Student: The target is bacterial thioredoxin: MSDKAVELNDDNFEESIKSGKVVLVDFWAEWCGPCKMLTPIIDELAKDFEGKAIISKVNVDNSPNIAQKYSIRSIPSILFFKDGNVEEQMVGVVPKEEITKTINDLM

The starting minibinder is: NFEEYRKEQLEGVEEFAKKAGKYSEKEIKEFLENEKMAAEFYGLSEDEIKEFMKEMEELMYEKMLNQ

Folding the sequences together gives this model.
């Protein structure tokens, strides 16, 4: 999956979404073909927003409680957090430009 | 290869969907559109995509649709 995104799990998820930065969370799994289409986009975003926003990922098989908490019914799903709150959600494969605009609007 | 892709996708989707519960027809259609795009991106042939999408459609409509 994405090498550049911060991996979130039960140990660090809550701290990360309350960091004060915009946090993008990519919900994914190893078996998910559509998720693999997002990988290059997420890698680019991680580079573009280094130091500005947190670009992260959650593996729904490794962290099912997080996926359940946010009612993730389909993957990939991208949640955008600010100050611990979900501000936006995108489901499915989404163009980089739409994701970038959303991060910038929330910063 | 096709057989590994097919097996991984069908099994993973079925296990995930069981945990998520029943899906609406709208959710299934959106899911199938994304699966088709991913199969094309992976490089499956037109015949392989047709076979894969038929199986995925059967899985979602026959087993996961709201009743």
């Amino acid at each position: 999956m994405s090498d550049k995104a911060v991996e979130l799990n039960d140990d660090n998820f809550e701290e990360s979404i309350k960091s004060g930065k915009v946090v993008l969370v990519d919900f994914w799994a190893e078996w998910c073909g559509p998720c693999k289409m997002l990988t290059p986009i997420i890698d680019e975003l991680a580079k573009d927003f280094e130091g500005k926003a947190i670009i992260s990922k959650v593996n729904v098989d490794n962290s099912p409680n997080i996926a359940q908490k946010y009612s993730i019914r389909s993957i990939p799903s991208i949640l955008f957090f600010k100050d611990g709150n979900v501000e936006e959600q995108m489901v499915g494969v989404v163009p980089k430009e739409e994701i970038t605009k959303t991060i910038n609007d929330l910063m | 290869n096709f057989e590994e892709y097919r097996k991984e996708q069908l099994e993973g989707v079925e296990e995930f969907a069981k945990k998520a519960g029943k899906y609406s027809e709208k959710e299934i259609k959106e899911f199938l559109e994304n699966e088709k795009m991913a199969a094309e991106f992976y490089g499956l042939s037109e015949d392989e995509i047709k076979e894969f999408m038929k199986e995925m459609e059967e899985l979602m409509y026959e087993k996961m649709l709201n009743q």

Tutor: Every structure and outcome we discuss is a computer prediction, with no laboratory measurement behind it.

Student: What happens with E35L in the binder?

Tutor: It comes out far behind the starting design in the prediction. E35, on the binder's second helix, rests against target P34, and with leucine the binder can no longer be placed reliably. Leucine might seem a natural partner for a proline ring, so that contact doesn't explain the loss.

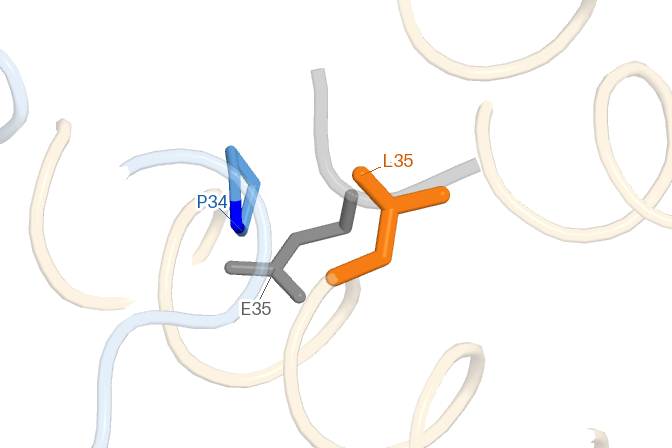
E35L beside target P34, with the old side chain in gray, the new one in orange and the target in blue. In every panel, a dashed line is a polar contact in that particular model; the text counts only contacts that most of the models share.

Student: And F16H together with E35T?

Tutor: That is a predicted loss, with an uncertain pose. F16, on the first helix, nestles among target W31, V60, I72, R73 and S74. Histidine is smaller and more polar, so it may suit this largely nonpolar patch less well, but the change beside target P34 could also be responsible.

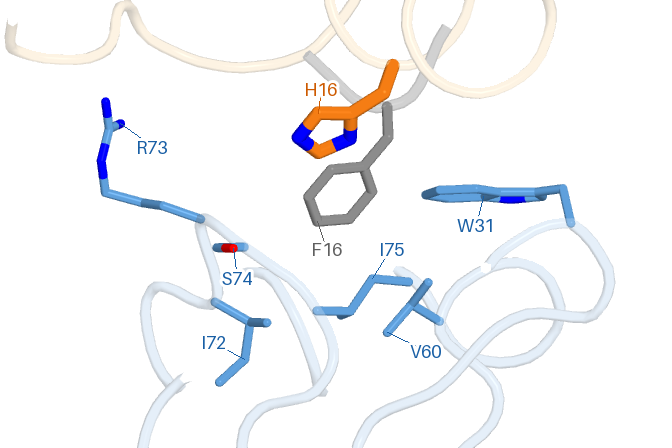
F16H laid onto the earlier design's pose, with target W31, V60, I72, R73, S74 and I75.

Student: What about A20Q?

Tutor: A large predicted gain, and this becomes the best design so far. A20, on the first helix, hydrogen bonds to target R73 through its backbone. Glutamine keeps that bond and also lies against the arginine, plausibly because its longer side chain has the reach. Elsewhere, binder Y5 and F41 meet target P34 and binder F31 meets target S74, while some contacts with target W31 and V93 fall away.

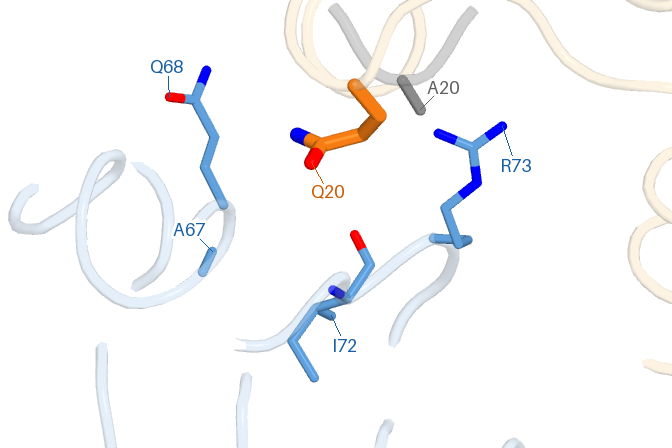
A20Q with target A67, Q68, I72 and R73.

Student: Keeping Q20, how does E8R do?

Tutor: It is a much poorer predicted binder. E8, on the first helix, only grazes target W31 in this design, and arginine brings a positive charge close to target K36. Repulsion may contribute, but the interface also rearranges: binder Y5 and F41 leave target P34, while binder N34 and E35 move against it.

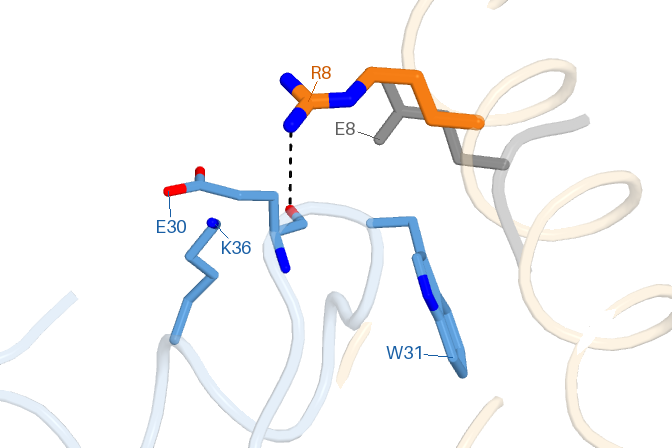
E8R with target E30, W31 and K36.

Student: What does F16V do?

Tutor: It falls far behind in the prediction, and no dependable pose emerges. Valine is nonpolar but short and branched, so it probably cannot span the patch from target W31 to S74 as the phenyl ring does.

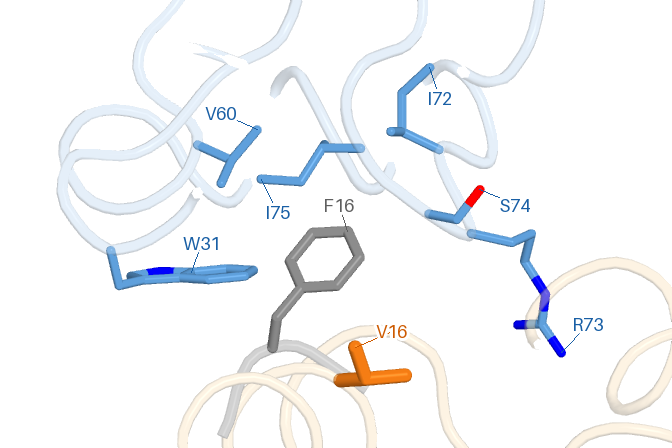
F16V laid onto the earlier design's pose, with target W31, V60, I72, R73, S74 and I75.

Student: How about E27Q with Y42I?

Tutor: The predicted loss is large, and the binder's position becomes unclear. Both residues are on the second helix. E27 forms a salt bridge with target R73, which neutral glutamine cannot do, and Y42 leans on target G33 and M37, which the shorter isoleucine might not reach. Either mutation could account for the result.

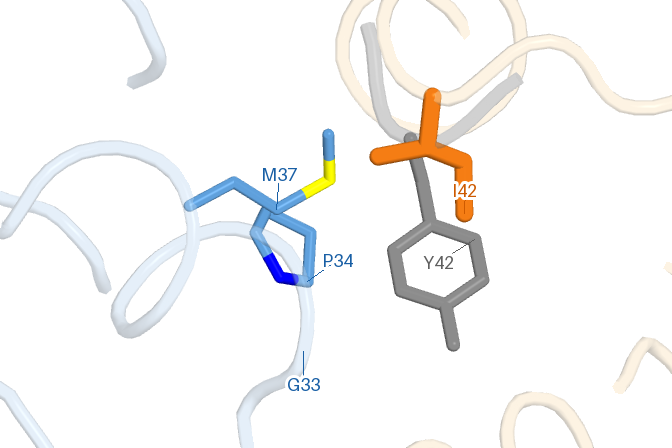
Y42I laid onto the earlier design's pose, with target G33, P34 and M37.

Student: And Y23H with F41H?

Tutor: This mutant also comes out far behind, without a trustworthy predicted pose. Y23, in the binder's loop, lies along target R73 and hydrogen bonds to its backbone. F41, on the second helix, covers target P34, M37, L38 and V93. Histidine may be too short for the first job and too polar for the second, but we can't separate the effects.

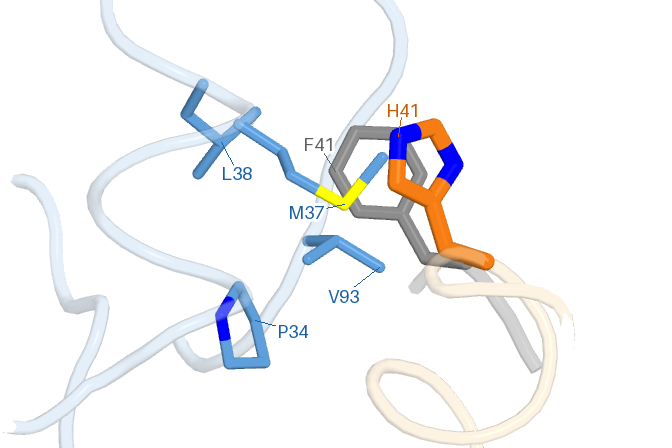
F41H laid onto the earlier design's pose, with target P34, M37, L38 and V93.

Student: What comes of E30N and M37L in the binder?

Tutor: They give a better predicted binder, so both join Q20 in the best design so far. On the second helix, position 30 has no lasting target contact before or after. Binder M37 only brushes target V93, whereas L37 settles against the target's own M37. That nonpolar pairing is a plausible cause, though neither mutation appears alone.

Elsewhere, binder E8 regains target W31, and binder N34 meets target P34 and G92. Binder Y5 and F41 let go of target P34, and binder F31 leaves target S74.

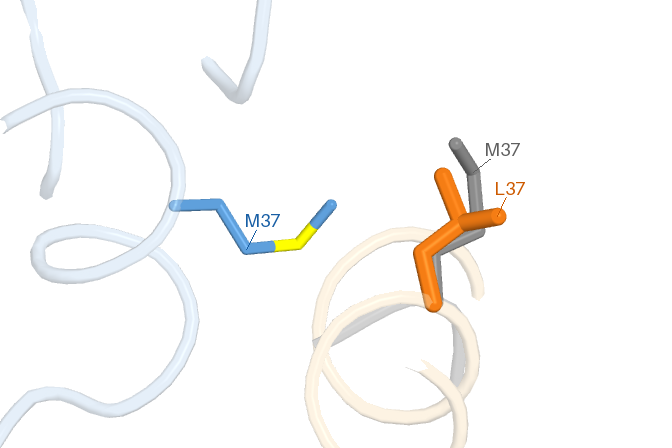
M37L beside target M37, with the old binder laid onto the new pose.

Student: From there, what about F16L with E35A?

Tutor: A large predicted loss, with a shifted pose. Of the patch that F16 covers, L16 keeps only target R73, touching it and making a backbone hydrogen bond to it. A35 no longer holds target P34, and binder Q20 loses its bond to target R73. Smaller side chains may let the binder slide, though the blame can't be assigned to just one.

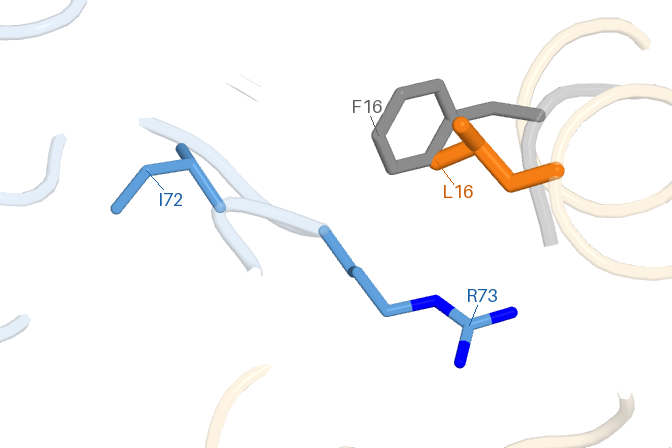
F16L with target I72 and R73, the old binder laid onto the new pose.

Student: How does Y23Q fare?

Tutor: It lands far behind in the prediction, with no convincing placement on the target. Glutamine can form hydrogen bonds, but it probably lacks the reach and broad, rigid face that let tyrosine both bond to the backbone of target R73 and lie against that residue.

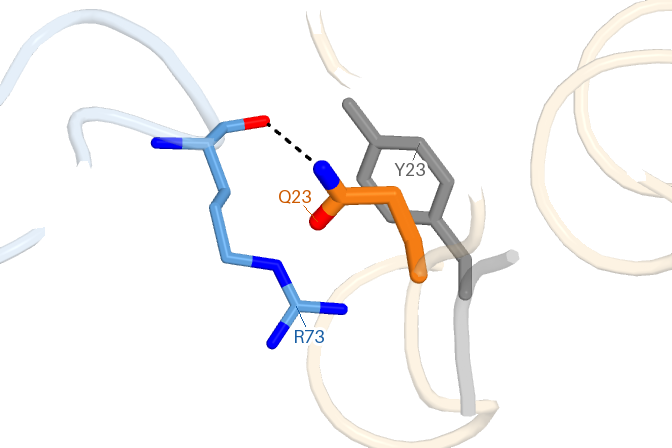
Y23Q beside target R73.

Student: And F31V in the binder?

Tutor: It comes out ahead in the prediction, and V31 is carried forward. F31, on the second helix, has no stable target contact by now, and valine only skims target S74. Binder V13 also loses touch with target W31. These contacts don't explain the gain.

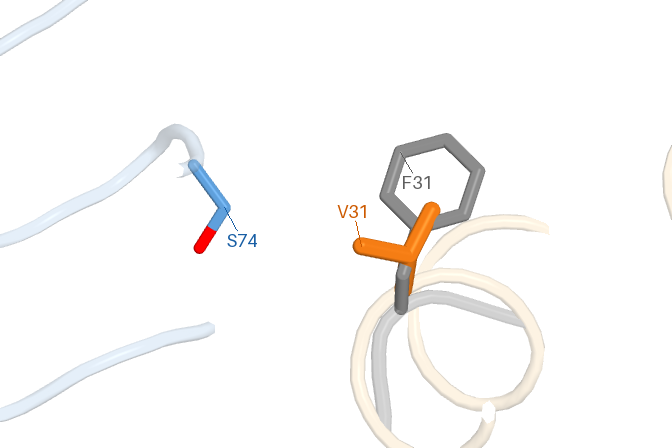
F31V beside target S74.

Student: What happens with F16E and F41I?

Tutor: The result is a much poorer predicted binder whose pose is unresolved. Glutamate would put a charge in the largely nonpolar patch around target W31, V60 and I72, where shedding water is costly. Isoleucine also replaces the ring that rests on target M37. The earlier F16V result makes position 16 a likely culprit, without clearing F41I.

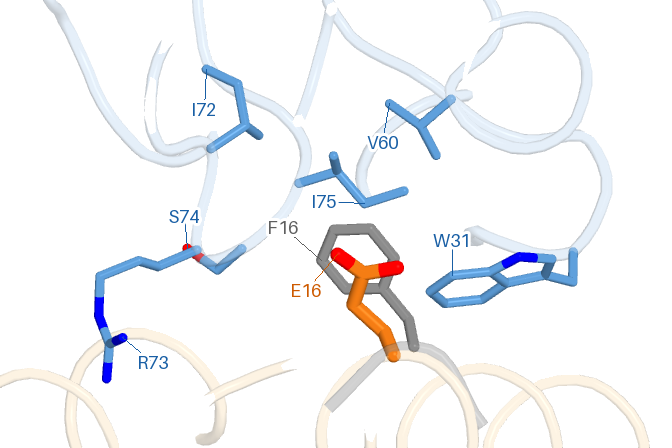
F16E with target W31, V60, I72, R73, S74 and I75.

Student: What does E8R do in the current design?

Tutor: The prediction is essentially unchanged, so E8 stays. Here both glutamate and arginine lie against target W31, although arginine is again near the positive target K36. That charge pairing therefore can't be the whole reason for the earlier loss. This time the rest of the interface holds, suggesting that the mutation's cost depends on its surroundings.

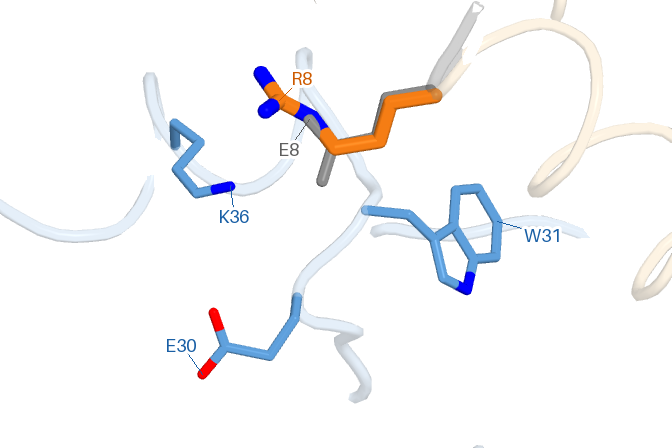
E8R with target E30, W31 and K36.

Student: How about Y23L?

Tutor: That is a predicted loss. Leucine still touches target R73, but has no hydroxyl, and the hydrogen bond to the arginine's backbone disappears. Binder Q9 gains a bond to the backbone of target W31, and binder F16 reaches target I75, apparently without making up for it. Together with Y23Q, this suggests that tyrosine's ring and hydroxyl both matter.

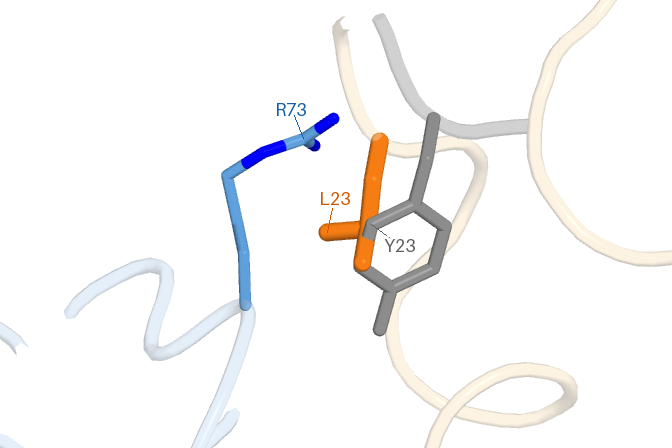
Y23L beside target R73.

Student: And E27D with L37I?

Tutor: The mutant trails far behind in the prediction. D27 keeps the salt bridge to target R73, and I37 still meets target M37. However, binder N34 loses its contact with target G92 and its hydrogen bond to the backbone of target V93, even as new contacts form elsewhere. A shorter acid or a differently branched side chain might nudge the second helix, but which one matters is unclear.

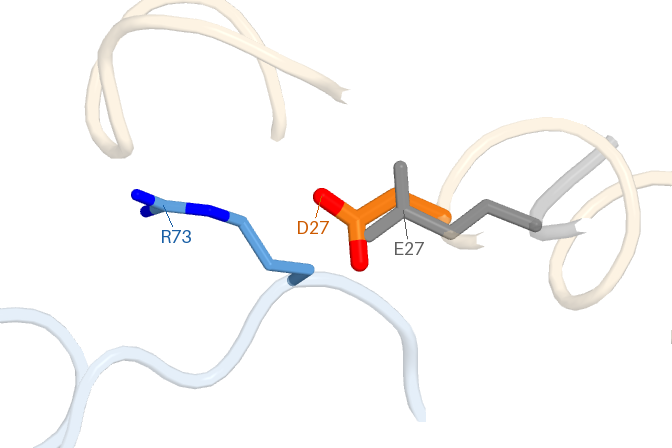
E27D beside target R73.

Student: What about E35H with Y42E?

Tutor: A predicted gain, making this the best design so far. H35 rests on target P34 as glutamate does, and a flat ring can sit well against proline. By this stage Y42 has no persistent target contact, and E42 has none either. Binder Q9 adds a hydrogen bond to the backbone of target W31. The credit belongs to the pair, since neither mutation appears alone.

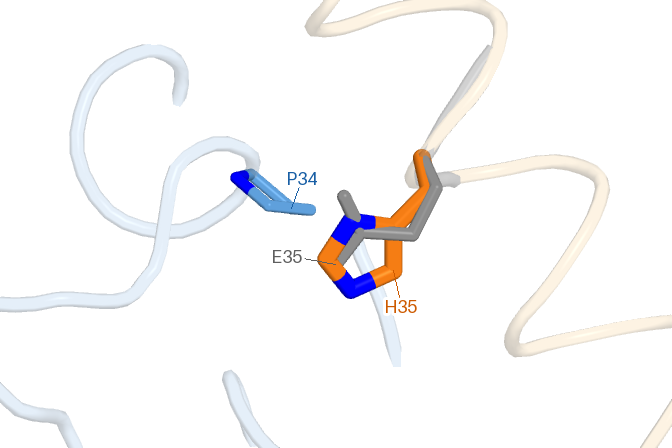
E35H beside target P34.

Student: And L37F?

Tutor: It comes out far behind, and the prediction finds no secure pose. Leucine fits against target M37, and the larger, stiffer phenyl ring may crowd that spot.

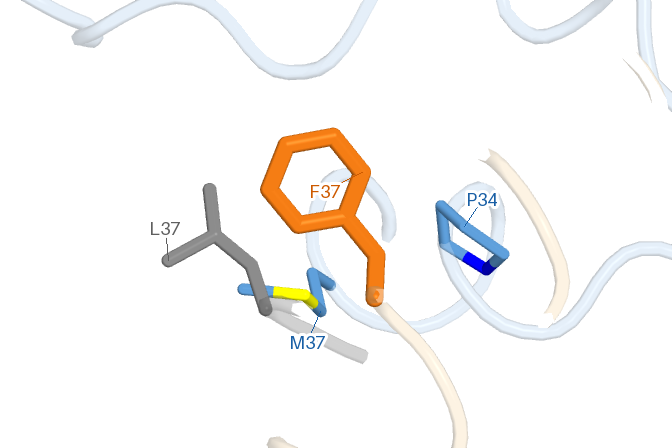
L37F with target P34 and M37.

Student: Which design is best overall?

Tutor: The one carrying A20Q, E30N, F31V, E35H, M37L and Y42E. It is a far better predicted binder than the start, and its interface is modelled with confidence.

Its sequence is: NFEEYRKEQLEGVEEFAKKQGKYSEKEIKNVLENHKLAAEFEGLSEDEIKEFMKEMEELMYEKMLNQ

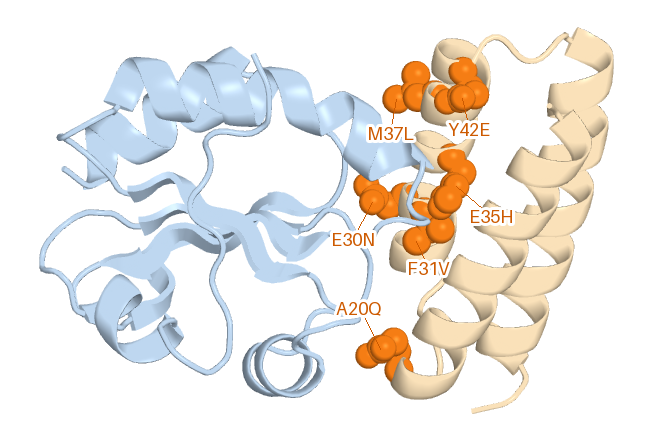
The whole final complex, with the target in pale blue, the binder in pale orange and the side chains that differ from the start as orange spheres.

Student: So what does this target want from a binder?

Tutor: The predictions favor a large nonpolar ring at binder position 16, covering target W31, V60, I72, R73 and S74. Around target R73, they favor glutamine at 20 for added contact, tyrosine at 23 to bond with the target backbone, and glutamate at 27 for a salt bridge. Binder Q20 and K22 also hydrogen bond to that arginine through their backbones.

At target M37, the favored partners are a medium-sized nonpolar residue, leucine, at binder position 37 and phenylalanine at 41. Binder N34, H35 and A38 gather around target P34, while binder N34 bonds to the backbone of target V93, and binder Q9 to that of target W31 and G33. Positions 30, 31 and 42 end up with little target contact and accept smaller side chains.

The predictions argue against shrinking F16, replacing Y23, or putting phenylalanine at 37 or leucine at 35, while arginine at 8 is at best neutral. They also discourage polar residues at 16 and changes to E27 or F41, though that evidence comes only from paired mutations.